The target is Altered inheritance of mitochondria protein 41, from Saccharomycetales. Its binding site is mostly helical and mixes charged, polar and nonpolar side chains.

Target sequence: MFASLRRFQATPGYTQFLQTLKVDLKQAMIAKNGPEKNTIKAIMATLKNREIEGAKQTDASLKKILGKMIKQRKESEQLYRKQNRADLADIELKESAFIQKYSDSIEVEAK

Starting minibinder, 84 residues with two helices: MKKKSEKEKLEEELREFKELNKEQEKRIFSRFNKFIPDPEKKGGGGSGEPKRDIRKIMRIHRRRFRRRRRALRKLKRRIRRKRR

Structure prediction before any mutation:
């Protein structure tokens, strides 16, 4: 899906992460898990966007990108909650939790 | 017999990226519509504070769309410049 847009050599961890996303997306679609499906698609879209902008395809880049996605959703959650829209806030929270799980699965071994 | 060119592979990836973006925009817009249209929200009694937060959220979402459109244009330009 993303191979022909690579500007840099992708690390094995980056490539494996993309394959994991593809598998998880299929499982989420089969299970009709809408929130998980939507979150995986958001990750895929963001990664593609960053690749087009020239981001490195490394484990460190993945962690950084996912962290920004989490931060963005936590900001939206706070604003929705401030407006007494817990229903919308909970959607943002659930998405951030799914992204956190992926971020945690990326080994930060370099330190 | 010629295999798919690099340009044809990029065109396929462009279609996939467009579909992904369209799907994401639809979901964000749907969520935003649920937040904005409120026949019952006239009477917040409060004054301007909710409107400011609504504008903040709108700004965040619009930024996402603009960045994705720019990336889409960049990818289209790469495809036009590709040689076989």
């Amino acid at each position: 899906m993303f191979a022909s847009l690579r500007r840099f050599q992708a690390t094995p961890g980056y490539t494996q992460f993309l394959q994991t996303l593809k598998v998880d997306l299929k499982q989420a679609m089969i299970a009709k898990n809408g929130p998980e499906k939507n979150t995986i698609k958001a990750i895929m879209a963001t990664l593609k966007n960053r690749e087009i902008e020239g981001a490195k395809q490394t484990d460190a880049s993945l962690k950084k990108i996912l962290g920004k996605m989490i931060k963005q959703r936590k900001e939206s959650e706070q604003l929705y909650r401030k407006q007494n829209r817990a229903d919308l806030a909970d959607i943002e929270l659930k998405e951030s939790a799914f992204i956190q799980k992926y971020s945690d699965s990326i080994e930060v071994e370099a330190k | 017999m010629k295999k798919k060119s690099e340009k044809e592979k990029l065109e396929e990836e462009l279609r996939e990226f467009k579909e992904l973006n369209k799907e994401q925009e639809k979901r964000i817009f749907s969520r935003f519509n649920k937040f904005i249209p409120d026949p019952e929200k006239k009477g917040g009694g409060g004054s301007g504070e909710p409107k400011r937060d609504i504008r903040k959220i709108m700004r965040i979402h619009r930024r996402r769309f603009r960045r994705r459109r720019r990336a889409l244009r960049k990818l289209k330009r790469r495809i036009r410049r590709k040689r076989r």

The site draws on two stretches of the target, N38 to E53 and Q72 to E95. All structures and outcomes here, however believable, are computed rather than measured. Substitutions are always in the binder, and the residues they touch belong to the target.

Problem: Binder R31 rests on target L88, I57 lies against L79 and Y80, and R70 grazes E53. What does R31A+I57E+R70Y do?

Solution: It ranks far lower than the start, which remains the current lead. No reliable bound arrangement emerges. Putting a charge against L79 and Y80 is plausibly costly, but the substitutions cannot be judged separately.

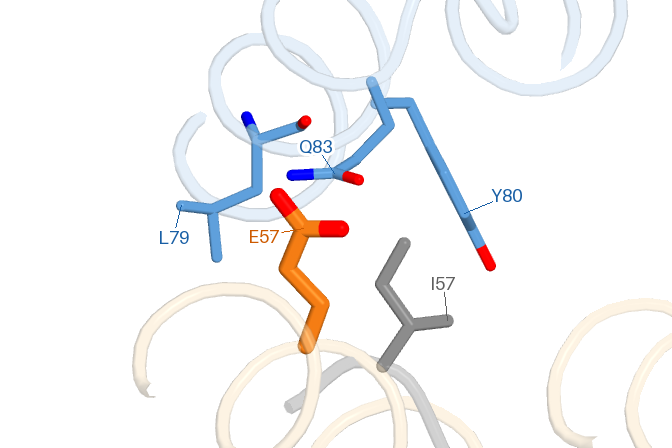
I57E beside target L79, Y80 and Q83, with the old side chain gray, the new one orange and target residues blue. Each close-up shows one of several predicted models, with close polar atoms joined by dashes; the text follows the consensus of the predictions, so the two can differ.

Problem: Binder R27 touches and hydrogen-bonds to target N38, close to the positive K37. How does R27L fare?

Solution: It ranks higher and becomes the current lead. Leucine still touches N38, and binder K34 gains contact with L88. Relief of charge repulsion probably outweighs the lost hydrogen bond.

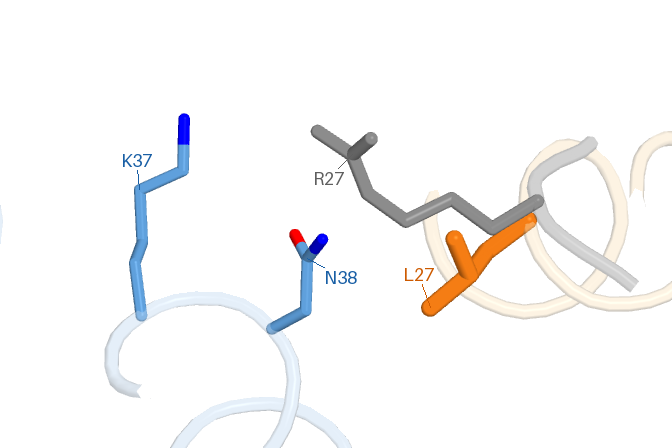
R27L with target K37 and N38.

Problem: Binder Q24 meets target K41 and A42, F35 sits against Y80, Q83 and L88, and K56 leans on L79. What follows from Q24M+F35Y+K56L?

Solution: The variant is predicted to bind more weakly and is dropped. M24 keeps the same partners, but the binder shifts, taking Y35 to D87 and L56 to Y80 and Q83. Binder K34 loses its backbone hydrogen bond to R85, so the shift may be the cost.

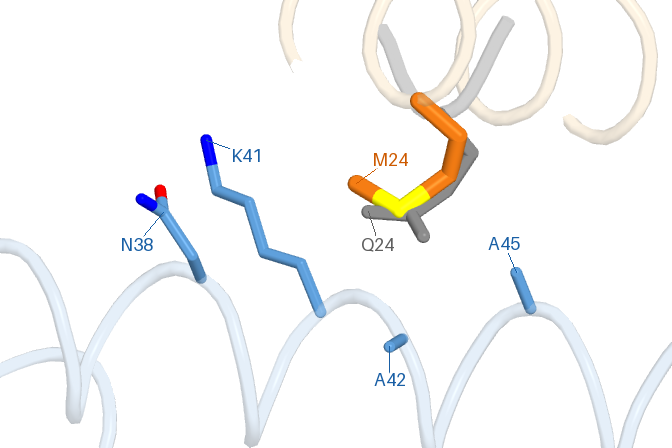
Q24M with target N38, K41, A42 and A45.

Problem: Binder A71, in the second helix, touches target I52. What happens with A71P?

Solution: This step ranks lower, so alanine stays. Proline makes no lasting target contact and, lacking a backbone amide hydrogen, probably disturbs the helix.

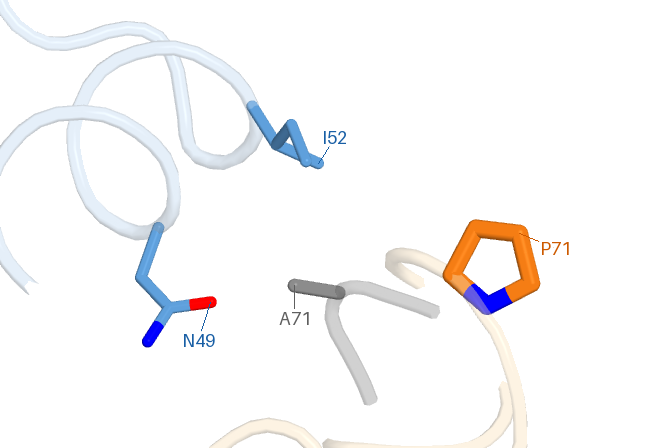
A71P with target N49 and I52.

Problem: Binder P39, in the first helix, has no stable contact with the target. Does P39I matter?

Solution: The design is more likely to bind, by the model, and is carried forward. I39 only brushes Q83, but binder D38 gains a salt bridge to R85, and binder R78 a hydrogen bond to the backbone of I52. Removing proline may steady the helix and position its neighbors.

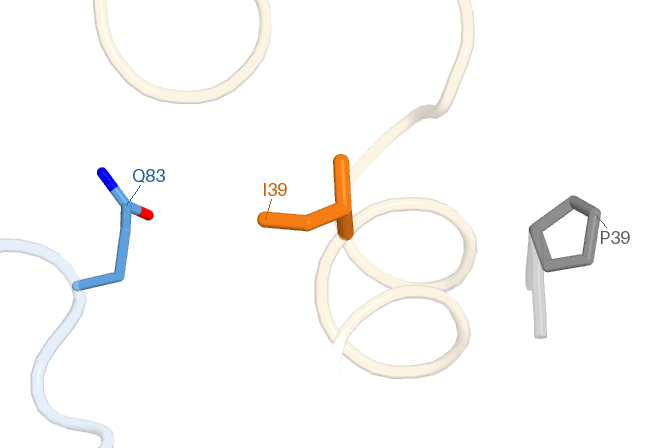
P39I near target Q83, with the old binder laid onto the new pose.

Problem: Binder I57 lies against target L79 and Y80. What does its isomer do in I57L?

Solution: The rank is about the same, and the current lead stands. Leucine keeps both contacts and adds S76, suggesting that either aliphatic shape fits.

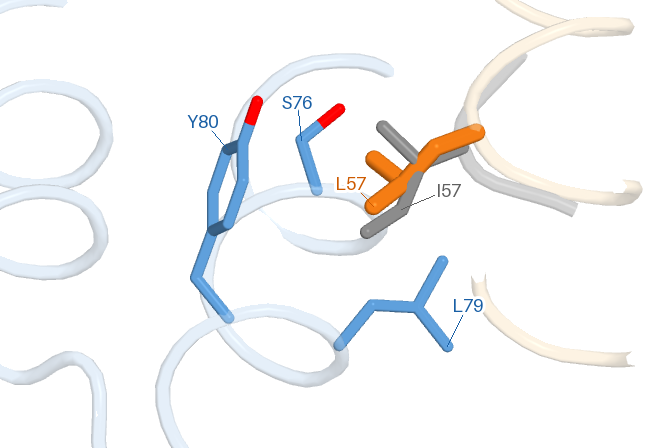
I57L with target S76, L79 and Y80.

Problem: Binder L10 has no regular target partner, H61 hydrogen-bonds to Y80, and R70 grazes E53. How does L10E+H61M+R70I compare?

Solution: It is predicted to bind much more weakly and is discarded. E10 and I70 make no lasting contact, M61 merely skims Y80, and binder D53 loses its hydrogen bond to Q83. Losing the histidine's bond may contribute, though this step does not isolate it.

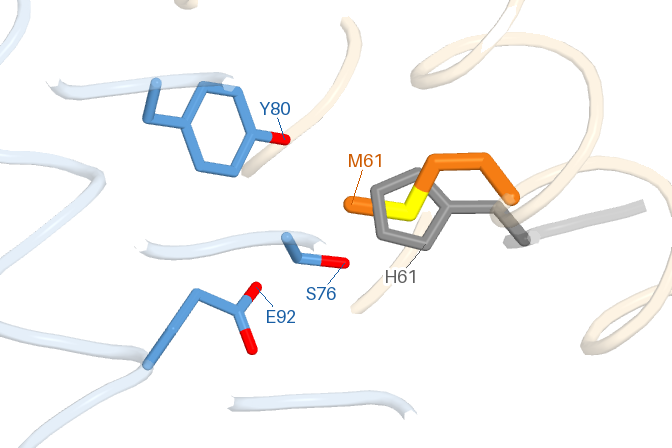
H61M with target S76, Y80 and E92.

Problem: Binder Q24 hydrogen-bonds to the backbone of target K41 and touches A42, I57 meets L79 and Y80, and R68 contacts A45 and hydrogen-bonds to T46. What about Q24M+I57W+R68K?

Solution: It ranks lower than the current lead. W57 keeps its partners and adds a hydrogen bond to Y80, but M24 only rests on K41 and A42, and binder K68 hardly reaches A45 and N49. The polar links lost may outweigh the one gained.

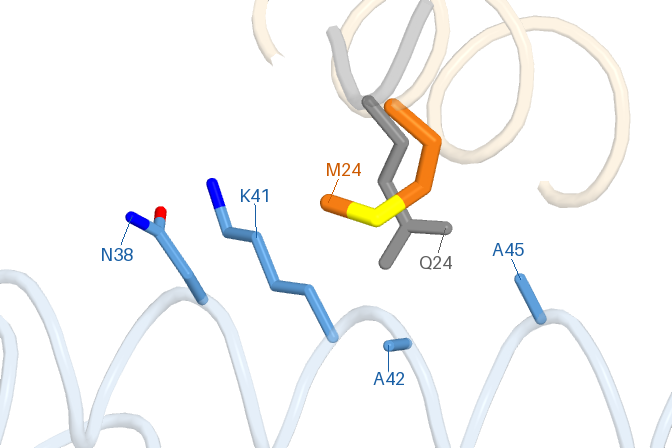
Q24M among target N38, K41, A42 and A45.

Problem: Binder L20 nestles against target K41, M44 and A45. What is the effect of L20M?

Solution: Binding becomes less likely, by the model, so leucine stays. Methionine keeps M44 and A45 but leaves K41, and binder Q24 loses its bond to that residue's backbone. Branched leucine may fill this spot better than a flexible chain.

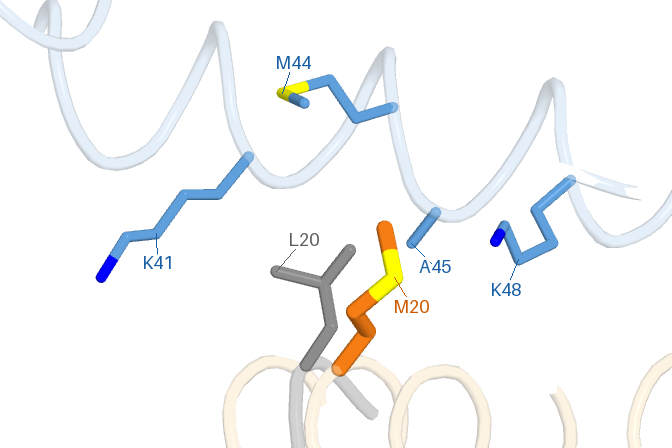
L20M with target K41, M44, A45 and K48.

Problem: Binder R67 forms a salt bridge with target E53 but lies near the positive R50. Where does R67S rank?

Solution: It ranks lower and is not kept. Serine only grazes N49 and E53, and binder R68 loses its hydrogen bond to T46. The salt bridge seems worth more than relief from repulsion.

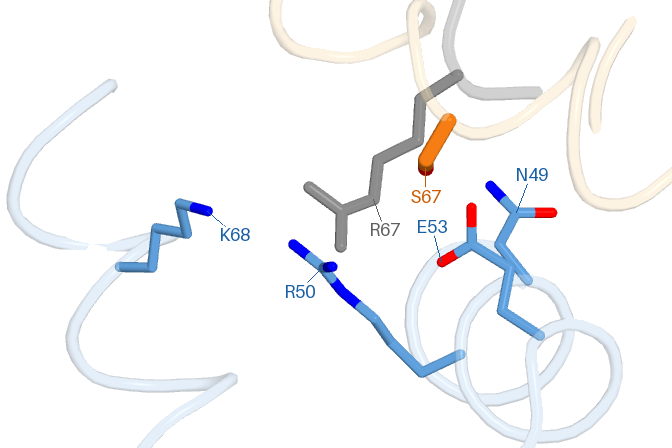
R67S with target N49, R50, E53 and K68.

Problem: Binder R64 sits near target R73, another positive residue. What does reversing the charge with R64E do?

Solution: The rank hardly moves, and arginine stays. Glutamate lightly touches T46 and Q72 without bridging to R73, while binder Q24 loses its bond to K41. Gains and losses may cancel.

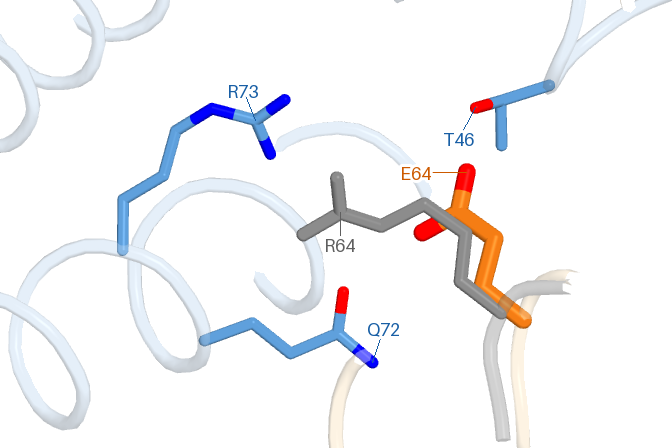
R64E with target T46, Q72 and R73.

Problem: Binder L20 contacts target K41, M44 and A45, F32 brushes Y80, and R64 lies near R73. How does L20R+F32L+R64K fare?

Solution: It is predicted to bind more weakly and is set aside. L32 and K64 behave much like their predecessors, but R20 abandons leucine's partners for K48. A positive charge probably suits this lysine-flanked patch poorly, though the other substitutions may contribute.

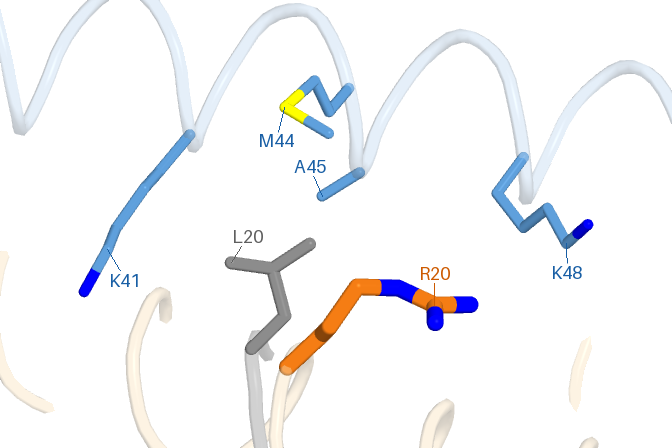
L20R with target K41, M44, A45 and K48.

Problem: Binder H61 hydrogen-bonds to target Y80, R67 pairs with E53 near R50, and A71 touches I52. What comes of H61I+R67Y+A71L?

Solution: The variant ranks far lower, leaving the current lead in place. I61 loses Y80, Y67 contacts E53 with a hydrogen bond instead of a salt bridge, and L71 meets N49 and E53 rather than I52. Both steps that replace H61 fare badly, which suggests, without proving, that it matters.

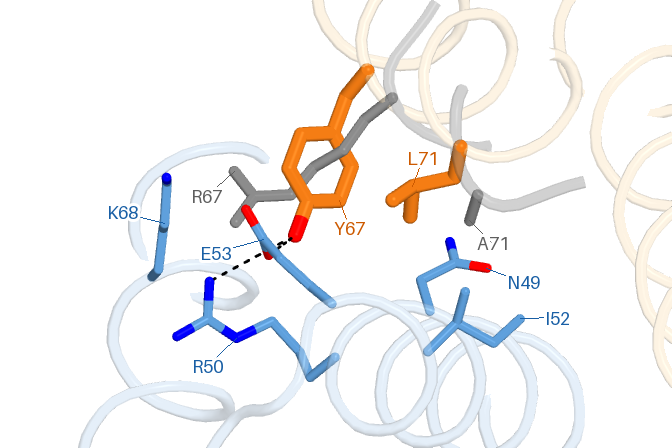
R67Y+A71L with target N49, R50, I52, E53 and K68.

Problem: Binder F32 makes glancing contact with target Y80. What does F32I change?

Solution: By the model, the design is less likely to bind, so phenylalanine stays. I32 has no stable target contact, and binder Q24, R31 and R68 lose links to K41, I91 and T46, respectively. The ring's own light contact hardly explains this; it may support the interface indirectly.

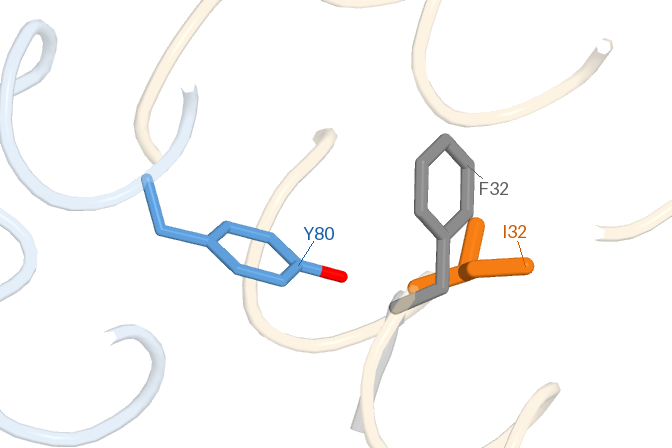
F32I with target Y80.

Problem: Binder K42 has no regular target partner, I57 meets L79 and Y80, and R78 hydrogen-bonds to the backbone of I52. What does K42R+I57L+R78Q do?

Solution: It ranks higher and becomes the current lead. R42 hydrogen-bonds to Q83, L57 adds S76, and Q78 only skims I52. Since I57L alone changed little, the new bond to Q83 is a plausible but unproven source of the gain.

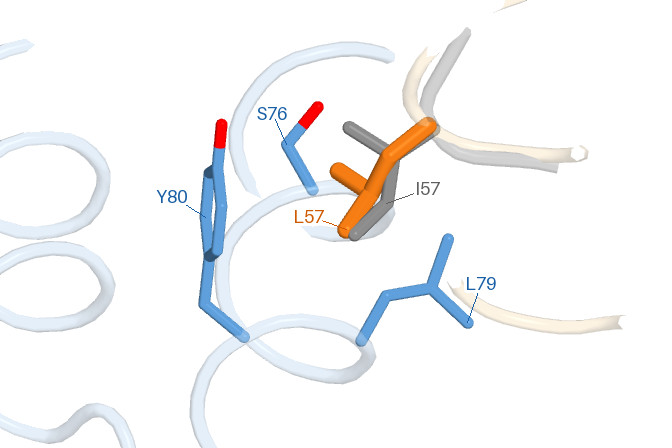
I57L against target S76, L79 and Y80.

Problem: Binder K34 grazes target R85, F35 contacts Y80, Q83, R85 and L88, and P50 rests on Q83. How does K34S+F35L+P50A compare?

Solution: It is predicted to bind more tightly, and all three substitutions are kept. S34 hydrogen-bonds to R85 through both backbone and side chain, L35 retains Y80 and Q83, and A50 just brushes Q83. The new bonds, or removal of another helical proline, could explain the gain.

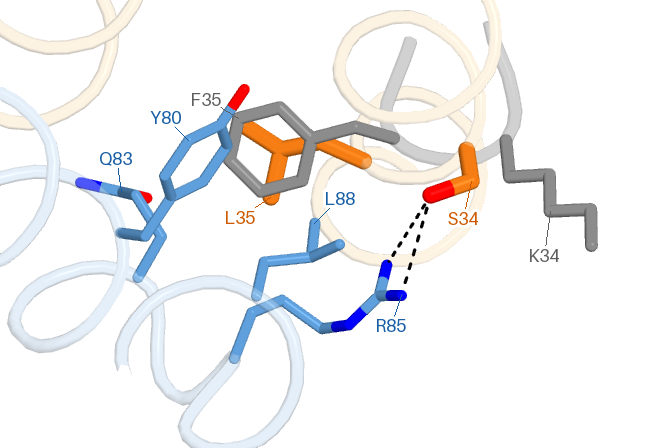
K34S+F35L with target Y80, Q83, R85 and L88.

Problem: Binder D38 forms a salt bridge with target R85. What happens with D38S?

Solution: Predicted binding is essentially unchanged, and aspartate stays. Serine hydrogen-bonds to R85 while binder I39 settles against Q83, perhaps making up for the lost charge pair.

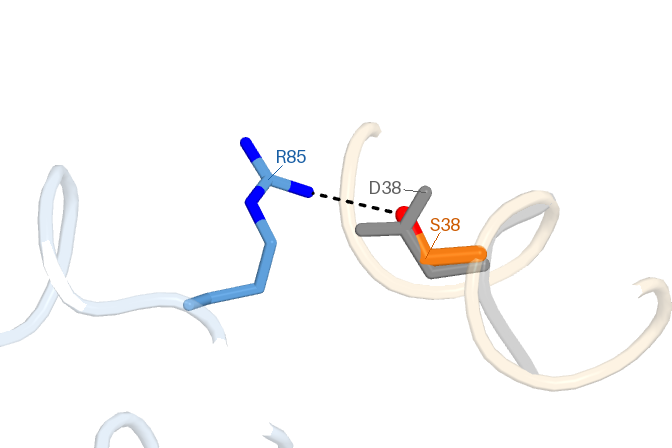
D38S with target R85.

The best design carries R27L+K34S+F35L+P39I+K42R+P50A+I57L+R78Q. It ranks far higher than the start, and its interface is predicted with confidence.

Final sequence: MKKKSEKEKLEEELREFKELNKEQEKLIFSRFNSLIPDIEKRGGGGSGEAKRDIRKLMRIHRRRFRRRRRALRKLKRQIRRKRR

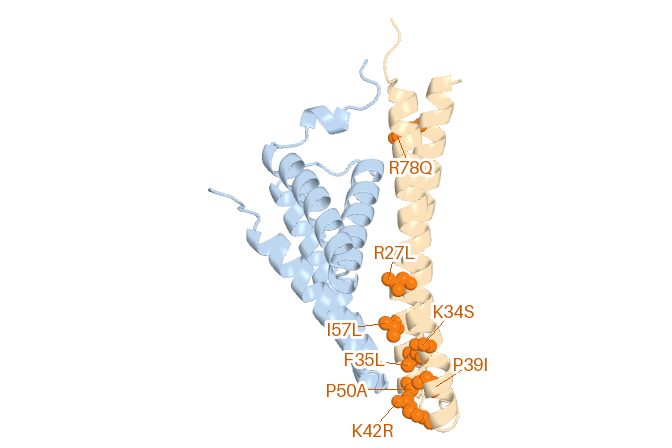
The final complex, with the target pale blue, the binder pale orange and side chains that differ from the start as orange spheres.

The predictions favor nonpolar binder side chains at both parts of the site. At one, F17 and L20 cover the target surface around A45, L27 meets N38 without repelling K37, and A71 and L75 rest on I52. At the other, L35 meets target Y80 and Q83, while leucine or isoleucine at binder position 57 covers L79 and Y80.

Around these, the model prefers matched polar partners: binder Q24 for the backbone of target K41, S34 and either aspartate or serine at 38 for R85, R42 for Q83, H61 for Y80, R67 for E53, and R68 for T46. Several of these preferences rest on combined substitutions and are therefore tentative.

The predictions argue against proline at binder positions 39 and 71, methionine at 20, isoleucine at 32 and serine at 67. Less certainly, they also disfavor a charge at 20 or 57 and the loss of H61.